Substitutions in a nanobody against a toxin-antitoxin repressor

The target is the cytotoxic translational repressor of a toxin-antitoxin stability system from Pseudomonadota.

Target sequence: MTWTVILTGRAYKQLKKLPTTIQDLADAAIHDLEAAGPKPMGWDVRKTGDDEYRLRLTYRYRMRYRVVGGQLQIEVFYLGHRKDAYR

Starting nanobody, numbered sequentially along the chain like the target: QVQLQESGGGLVQPGGSLRLSCAASGFILNLRAVGWFRQAPGKEREFVAASNLFRDTTNYADSVKGRFTISTDNAKNTVYLQMNSLNSGDTAVYYCAAGGLGSRDPSAPSSYYYWGQGTQVTVSS

The two are predicted to dock like this:
């Protein structure tokens, strides 16, 4: 079963500003979300709300996303430094 | 579900032209590398062309440079391969492929996560 992953306009802009090594990690994470859904094996994922999750890309960088519409769709709404992830 | 569907293949005379289309569903093309590969009978799948809209890059195999053009239509979520000046060496099944946002080698099949079923192009005199 394959999940559709989309990025908000904000998350897309954040992704473009990240170092290329972090962009590559985000790409790998997005691919694994597409294959396995919101809790892919091999990533440090924590549930942060009813349909919200936080995935650790590195010590410093986080991806936040939500399951939308009760469907096989995930919306990434944050990509950036851990210190700003919840502001 | 992510799907890629090629169309536009067929039989063409040497020197002729074809335009291949690849319609994507289940994802947005402008977030991904997209490419065309081809495979003739008994040969390895070979790189033809790729476009990465996120990184604003375009790449062609030397054998098709100047004759083939890859393009995209974001409104239709479709990638195209315009093939001009076709010769017998272009006869193959053409595959559309989509990868990720990374900086991976666009000419390597391992850089691509999703593949279409293929469309046959035959150049015969």
């Amino acid at each position: 079963m394959t999940w559709t992953v989309i990025l908000t306009g904000r998350a897309y802009k954040q992704l473009k500003k990240l170092p290329t090594t972090i962009q590559d990690l985000a790409d790998a994470a997005i691919h694994d979300l597409e294959a396995a859904g919101p809790k892919p094996m091999g990533w440090d994922v924590r549930k942060t709300g009813d349909d919200e999750y936080r995935l650790r890309l590195t010590y410093r960088y986080r991806m936040r996303y939500r399951v939308v519409g009760g469907q096989l769709q995930i919306e990434v709404f944050y990509l950036g430094h851990r210190k700003d992830a919840y502001r | 579900q992510v799907q890629l569907q090629e169309s536009g293949g067929g039989l063409v005379q040497p020197g002729g032209s074809l335009r291949l289309s690849c319609a994507a569903s289940g994802f947005i093309l402008n977030l991904r590398a997209v490419g065309w590969f081809r495979q003739a009978p008994g040969k390895e799948r070979e790189f033809v062309a790729a476009s990465n809209l996120f990184r604003d890059t375009t790449n062609y195999a030397d054998s098709v440079k100047g004759r083939f053009t890859i393009s995209t239509d974001n409104a239709k979520n479709t990638v195209y391969l315009q093939m001009n000046s076709l010769n017998s060496g272009d006869t193959a099944v053409y595959y559309c492929a989509a990868g990720g946002l990374g900086s991976r080698d666009p000419s390597a099949p391992s850089s691509y996560y999703y593949w279409g079923q293929g469309t046959q192009v035959t150049v015969s005199s």

Every structure and binding outcome here is a prediction from a computed model of the interface, not a measurement.

Is the I28->T candidate predicted to bind the target more tightly than the parent sequence, meaning the best design so far? No, about as tightly. Neither isoleucine nor the smaller, polar threonine makes steady contact with the target from this CDR1 position, which probably explains the indifference. The parent sequence keeps I28.

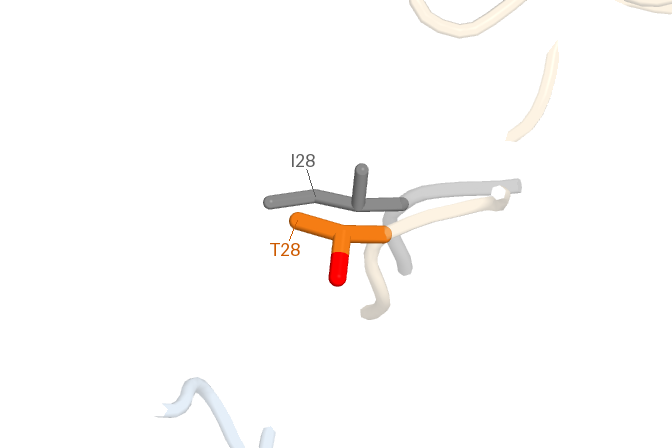
I28->T, with the old side chain gray and the new one orange; target residues are blue in these close-ups, but none is near enough to appear here. Throughout, dashed lines are the polar contacts of just the one model drawn; a bond that most other predictions lack is treated as absent in the text.

Would you expect L31->H to loosen the binder's hold on the target? No, the predicted hold is about the same. The CDR1 leucine rests against the target's helical Y12, and histidine does likewise. Its flat ring seems an adequate partner for tyrosine despite being more polar, but offers no advantage, so L31 stays.

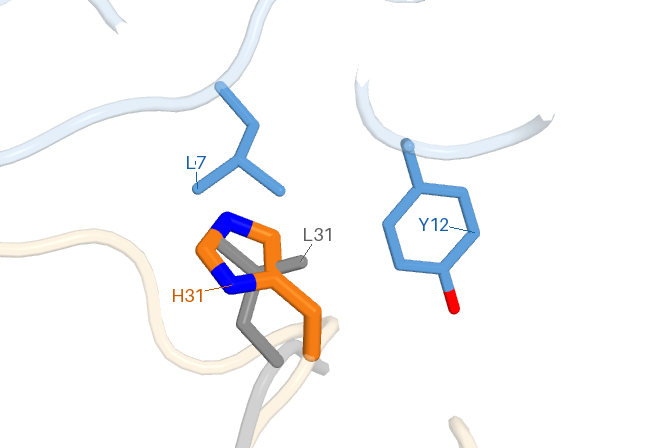
L31->H, with the target's L7 and Y12.

By your best estimate, does F54->M strengthen, weaken or preserve binding? It roughly preserves it, by this prediction. In CDR2, F54 lies against the target's Y12, L15, K16 and Q23, and flexible, nonpolar methionine keeps all but Q23.

Other contacts shift as well. The binder's R32 trades its salt bridge with target E34 for one with D27 and meets L15, while binder F27 reaches target I6. Binder L31 leaves target Y12, and binder R55 loses its hydrogen bond to target Q23. These gains and losses may cancel, and F54 is retained.

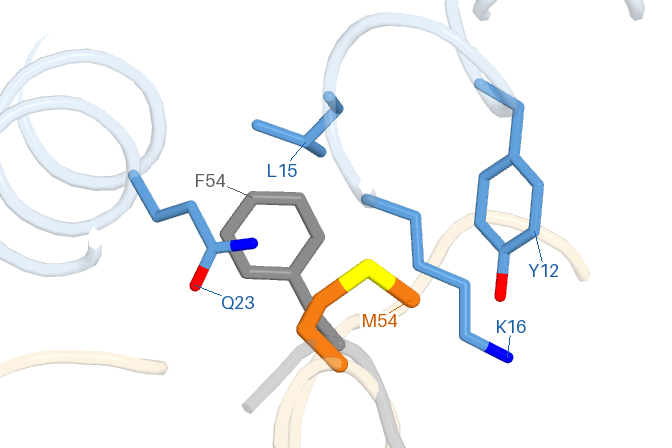
F54->M, with the old binder laid onto the new pose and the target's Y12, L15, K16 and Q23 drawn.

Consider F54->L. Does it raise, lower or preserve predicted binding? It preserves it, more or less. Leucine gives up the target's Y12 and Q23 but still covers L15 and K16. Together with the methionine result, this suggests that nonpolar cover for that leucine and the hydrocarbon stem of that lysine matters more than an aromatic ring. The parent sequence is unchanged.

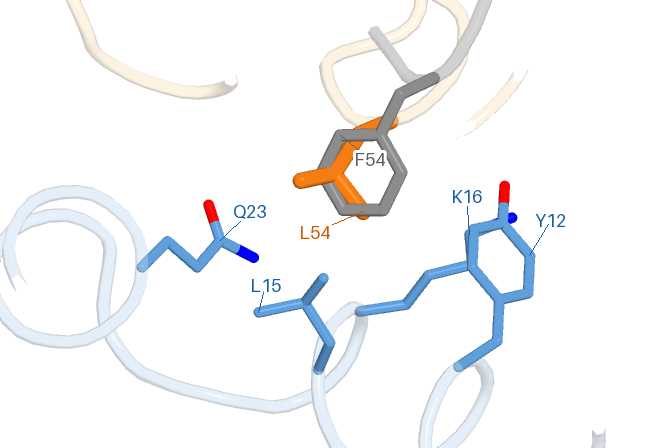
F54->L, with the target's Y12, L15, K16 and Q23.

Is the D105->R candidate expected to be worse at binding than the parent sequence? No, they are comparable in the model. The substitution reverses a charge in CDR3, but neither side chain engages the target consistently, so the charge probably has little to act on. D105 remains.

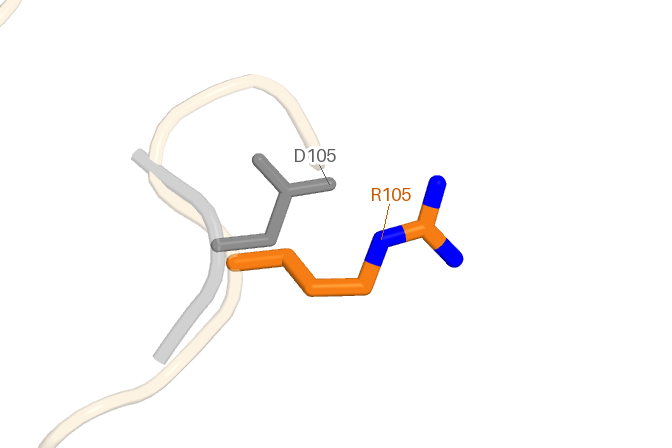
D105->R, with no target residue close enough to draw.

Does the G100->P + Y113->L candidate bind more tightly than the parent sequence in the model? No, it is predicted to bind less tightly. Both positions are in CDR3, where G100 only grazes the target's D27, while Y113 hydrogen-bonds to D27 and leans on H31.

The candidate cannot be placed reliably on the target, so its contacts are unknown. Proline restricts a backbone that glycine leaves flexible, and leucine lacks tyrosine's ring and hydroxyl. Either could be responsible, and neither is carried forward.

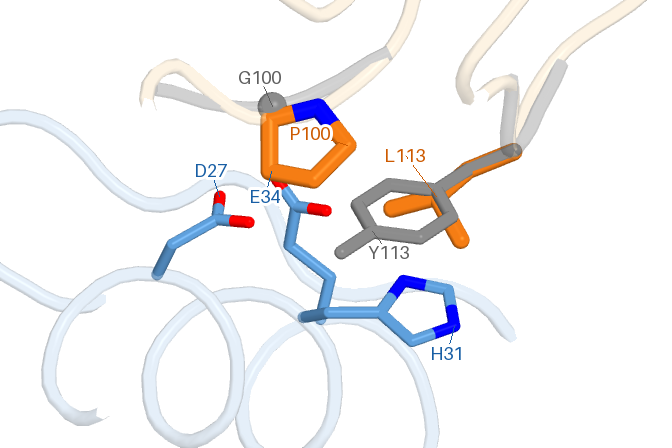
G100->P + Y113->L, laid onto the earlier design's pose beside the target's D27, H31 and E34.

Would you expect L101->F to loosen the hold on the target? No, it is predicted to tighten it. This CDR3 leucine touches the target's L15 and D27 and hydrogen-bonds to D27 through its backbone. Phenylalanine keeps all of that and extends to Q23, so its broad ring plausibly fills the space among these helical residues better.

The binder also gains contacts from N30 to target Y12 and from L31 to target L7, plus a backbone hydrogen bond from G102 to target D27, although Y113 loses its bond to D27. The candidate becomes the parent sequence.

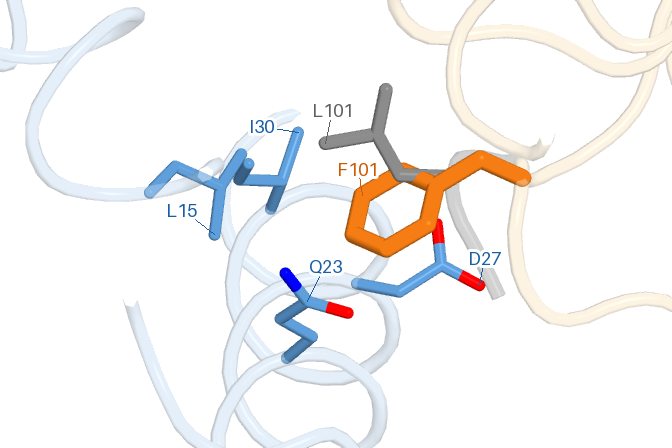
L101->F, with the target's L15, Q23, D27 and I30.

What is your estimate for R32->K: stronger, weaker or unchanged binding? Stronger, by this prediction. Arginine and lysine both form a salt bridge from CDR1 to the target's helical E34, so the contacts do not explain the gain. Lysine's more compact charged tip may fit the site better, but that is conjecture. K32 joins F101 in the parent sequence.

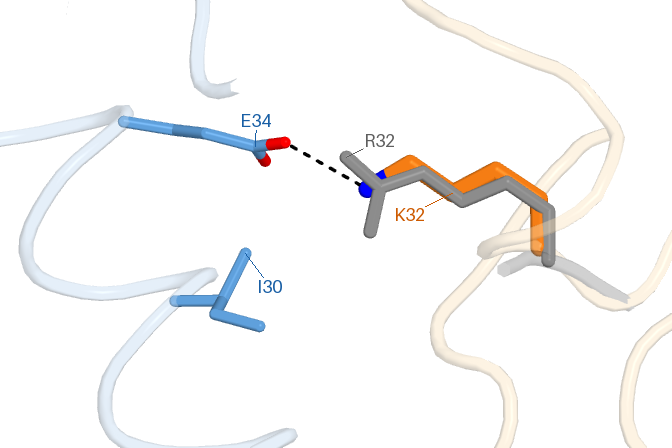
R32->K, with the target's I30 and E34.

Consider R55->E. Does predicted binding rise, fall or hold steady? It falls sharply. From CDR2, R55 hydrogen-bonds to the target's Q23 and forms a salt bridge with D24, whereas glutamate finds no lasting partner. The substitution also brings a negative charge toward a helix that carries D24 and D27, so repulsion probably adds to the cost. R55 is kept.

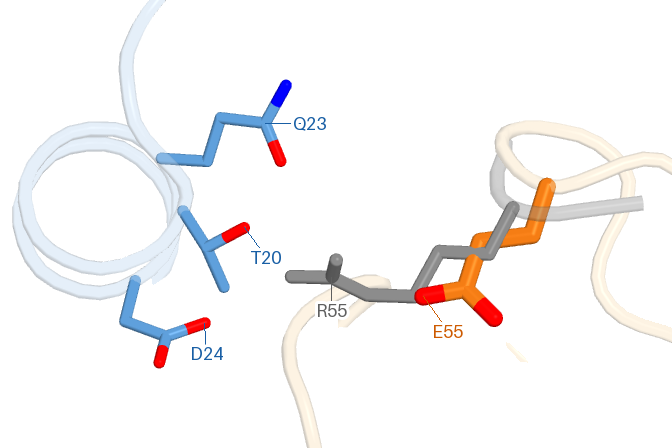
R55->E, with the target's T20, Q23 and D24.

Is the N30->I + G102->A candidate predicted to be worse at binding than the parent sequence? No, it is predicted to be better. In CDR1, N30 lies against the target's Y12 and makes a backbone hydrogen bond to it, while isoleucine merely brushes it. In CDR3, alanine keeps glycine's backbone hydrogen bond to target D27 and adds close contact with D24 and D27. Elsewhere, binder Y114 settles against target H31, and binder R55 loses its salt bridge with D24.

Alanine's methyl group may fill a small gap and steady the loop, but the substitutions come together, so neither can take the credit. Both enter the parent sequence. That the R55 bridge can be spared here also suggests that glutamate's charge is a large part of the trouble with R55->E.

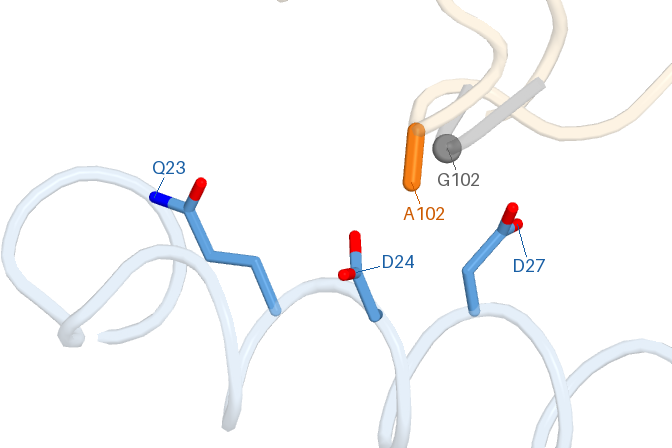
G102->A, with the target's Q23, D24 and D27.

Is the S107->T candidate computed to bind more tightly than the parent sequence? No, about as tightly. Threonine adds a methyl group at a CDR3 position that has no stable contact with the target before or after, so there is apparently nothing for it to fill. S107 stays.

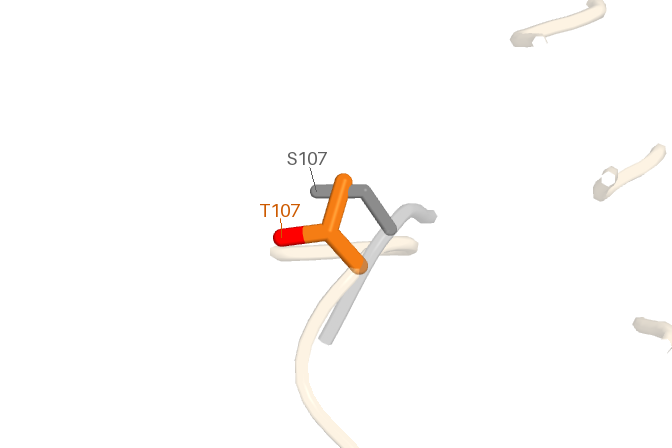
S107->T, with no target residue within drawing range.

Would you expect L53->D + A108->T to loosen the binder's hold? No, the modelled hold hardly changes. L53 in CDR2 only skims the target's Y12 and K16. Aspartate skims K16 alone and forms no salt bridge with it, so a nearby opposite charge is seemingly not enough. Position 108 in CDR3 has no steady target partner as either residue. Neither substitution is adopted.

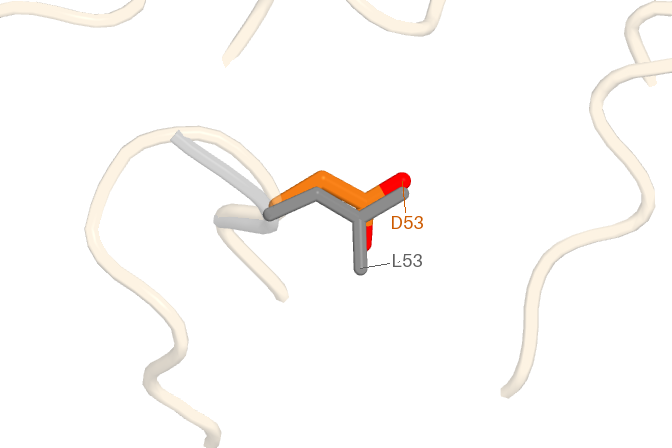
L53->D, with no target residue near enough to show.

Would you estimate that L29->T + F101->L strengthens, weakens or preserves binding? It weakens it greatly, by this prediction. L29 in CDR1 has no regular contact with the target, whereas F101 in CDR3 lies against the target's L15, Q23 and D27. The model finds no dependable binding arrangement for the candidate.

Losing the ring is a natural suspect, since it undoes an earlier gain, but a polar threonine could also disturb the shape of CDR1. This pair cannot separate the two effects, and the parent sequence stands.

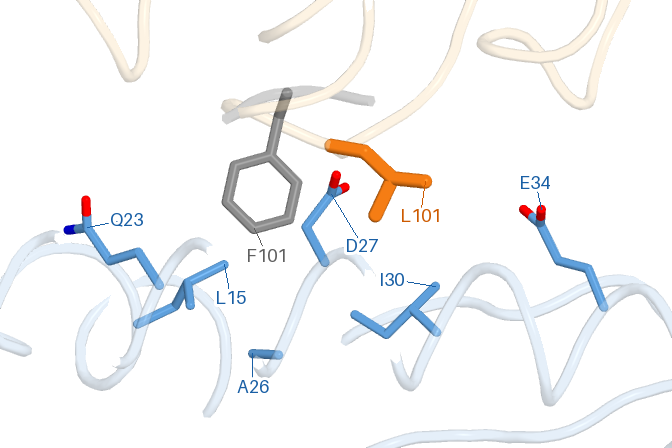
F101->L, with the target's L15, Q23, A26, D27, I30 and E34.

Consider D56->G. Does it raise, lower or preserve computed binding? It preserves it, approximately. The substitution removes a negative charge and makes the CDR2 backbone more flexible, but neither residue holds a contact with the target. Although it is next to R55 in the binder, this position seems to contribute little, and D56 is retained.

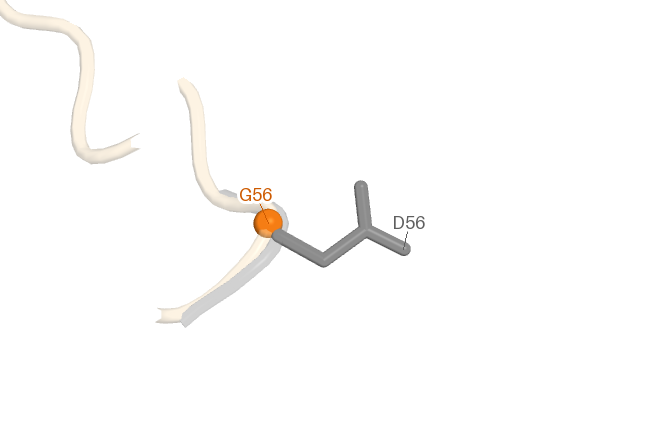
D56->G, with no target residue close enough to appear.

Is the K32->R + F101->L candidate expected to bind worse than the parent sequence? Yes, far worse in the model. Arginine in CDR1 keeps the salt bridge with the target's E34. Leucine in CDR3 keeps the backbone hydrogen bond to target D27 but loses the ring's snug contact with L15, Q23 and D27.

The binder's I28 and L31 also come away from the target's strand residues I6 and L7, and F54 loses a backbone hydrogen bond to target K16. Regained hydrogen bonds from binder R55 to target Q23 and from binder Y113 to target D27 evidently do not compensate. Both substitutions reverse earlier gains, so both may contribute, and neither is kept.

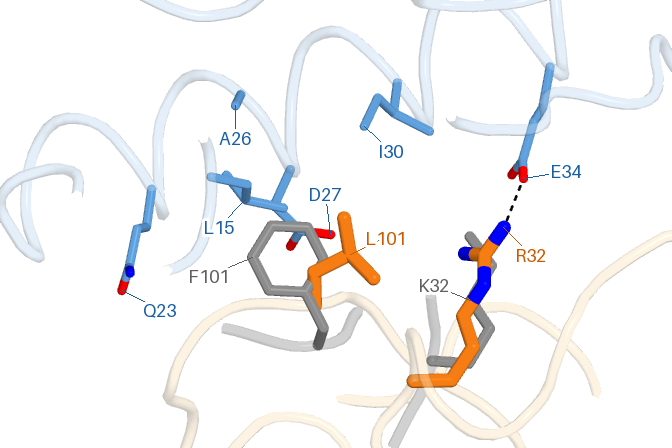
K32->R + F101->L, with the target's L15, Q23, A26, D27, I30 and E34.

Is the candidate with F101->L alone predicted to bind more tightly than the parent sequence? No, much less tightly. Leucine still touches the target's D27 and bonds to it through the backbone, but no longer reaches L15 or Q23. Binder A102 also loses its close fit against D27, while binder Y114 gains a hydrogen bond to target H31.

This substitution is therefore enough by itself to cause a large predicted loss, and it could account for the drop in both pairs that contain it. The ring probably both fills space and helps seat the neighboring part of CDR3. F101 stays.

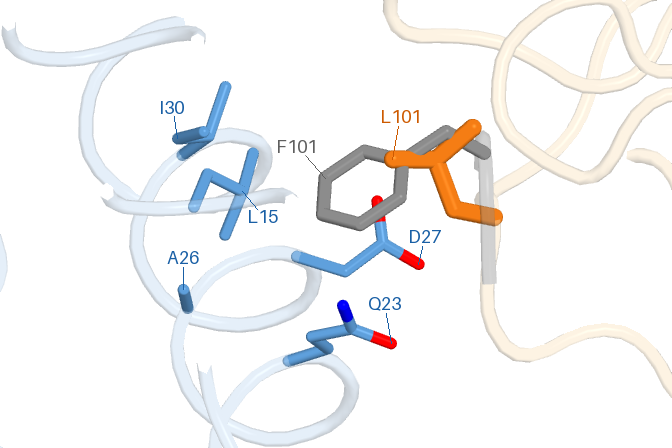
F101->L, with the target's L15, Q23, A26, D27 and I30.

Would you expect A108->T by itself to loosen the hold on the target? No, the predicted hold is essentially unchanged. Neither alanine nor the larger, polar threonine engages the target from this part of CDR3. This agrees with the result for L53->D + A108->T and suggests that no large opposing effects were hidden in that pair. A108 remains.

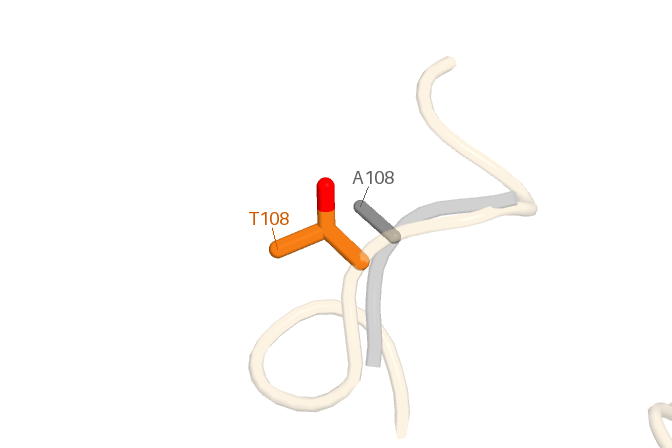
A108->T, with no target residue close enough to be drawn.

What is your best estimate for L31->K + K32->Q: does it strengthen, weaken or preserve binding? It weakens it severely, by this prediction. In the parent sequence's CDR1, L31 nestles against the target's L7 and Y12, and K32 pairs with target E34.

The candidate's position on the target is too uncertain to assign contacts. Lysine would put a charge against a largely nonpolar patch, and neutral glutamine cannot form the salt bridge, so moving the positive charge along by one residue may spoil both sites. Their shares of the loss are unknown, and both substitutions are discarded.

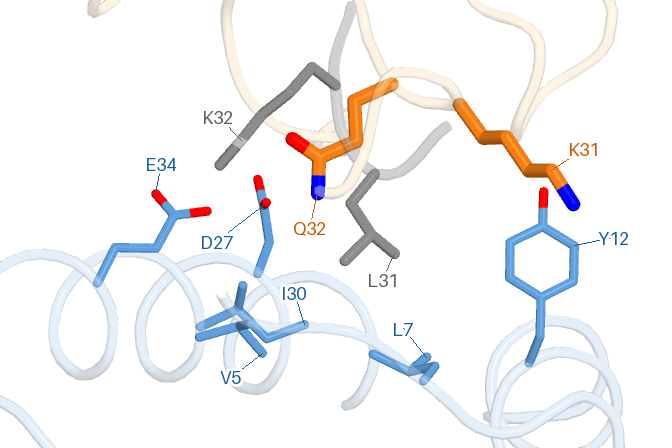
L31->K + K32->Q, laid onto the earlier design's pose beside the target's V5, L7, Y12, D27, I30 and E34.

The best design overall carries N30->I + R32->K + L101->F + G102->A. It is predicted to bind far better than the starting nanobody, and its interface is modelled with confidence.

Final sequence: QVQLQESGGGLVQPGGSLRLSCAASGFILILKAVGWFRQAPGKEREFVAASNLFRDTTNYADSVKGRFTISTDNAKNTVYLQMNSLNSGDTAVYYCAAGGFASRDPSAPSSYYYWGQGTQVTVSS

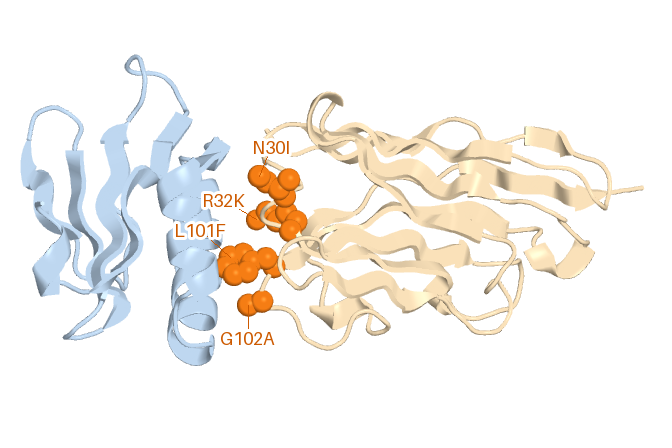
The whole final complex, with the target pale blue, the binder pale orange and the side chains that differ from the start shown as orange spheres.

For this target, the predictions favor a binder that combines nonpolar packing with partners for the acidic helix residues D24, D27 and E34. The clearest preference is for phenylalanine over leucine at binder position 101, against the target's L15, Q23 and D27. The backbones of F101 and A102 hydrogen-bond to D27. The small A102 also fits against D24 and D27, though its benefit is seen only together with I30.

Positive charge is favored near those acids. Binder position 32 pairs with the target's E34, with lysine preferred to arginine. Arginine is much preferred to glutamate at binder position 55, even though R104 is the residue that bridges to target D24 in the final model.

The nonpolar contacts outside CDR3 allow more choice. Binder position 54, over the target's L15 and K16, accepts phenylalanine, methionine or leucine in the starting background, and position 31, beside target Y12, accepts leucine or histidine. In the final model, the binder's Y113 and Y114 rest on target H31, and Y114 hydrogen-bonds to E34. Binder I28 and L31 meet target I6 and L7, and the framework residues Q1 and V2 contact target T2.

The predictions argue against shrinking F101 to leucine, placing an acid at binder position 55, and making either G100->P + Y113->L or L31->K + K32->Q. They show little to gain from the substitutions tried at binder positions 28, 53, 56, 105, 107 and 108, which have little or no contact with the target in those candidates.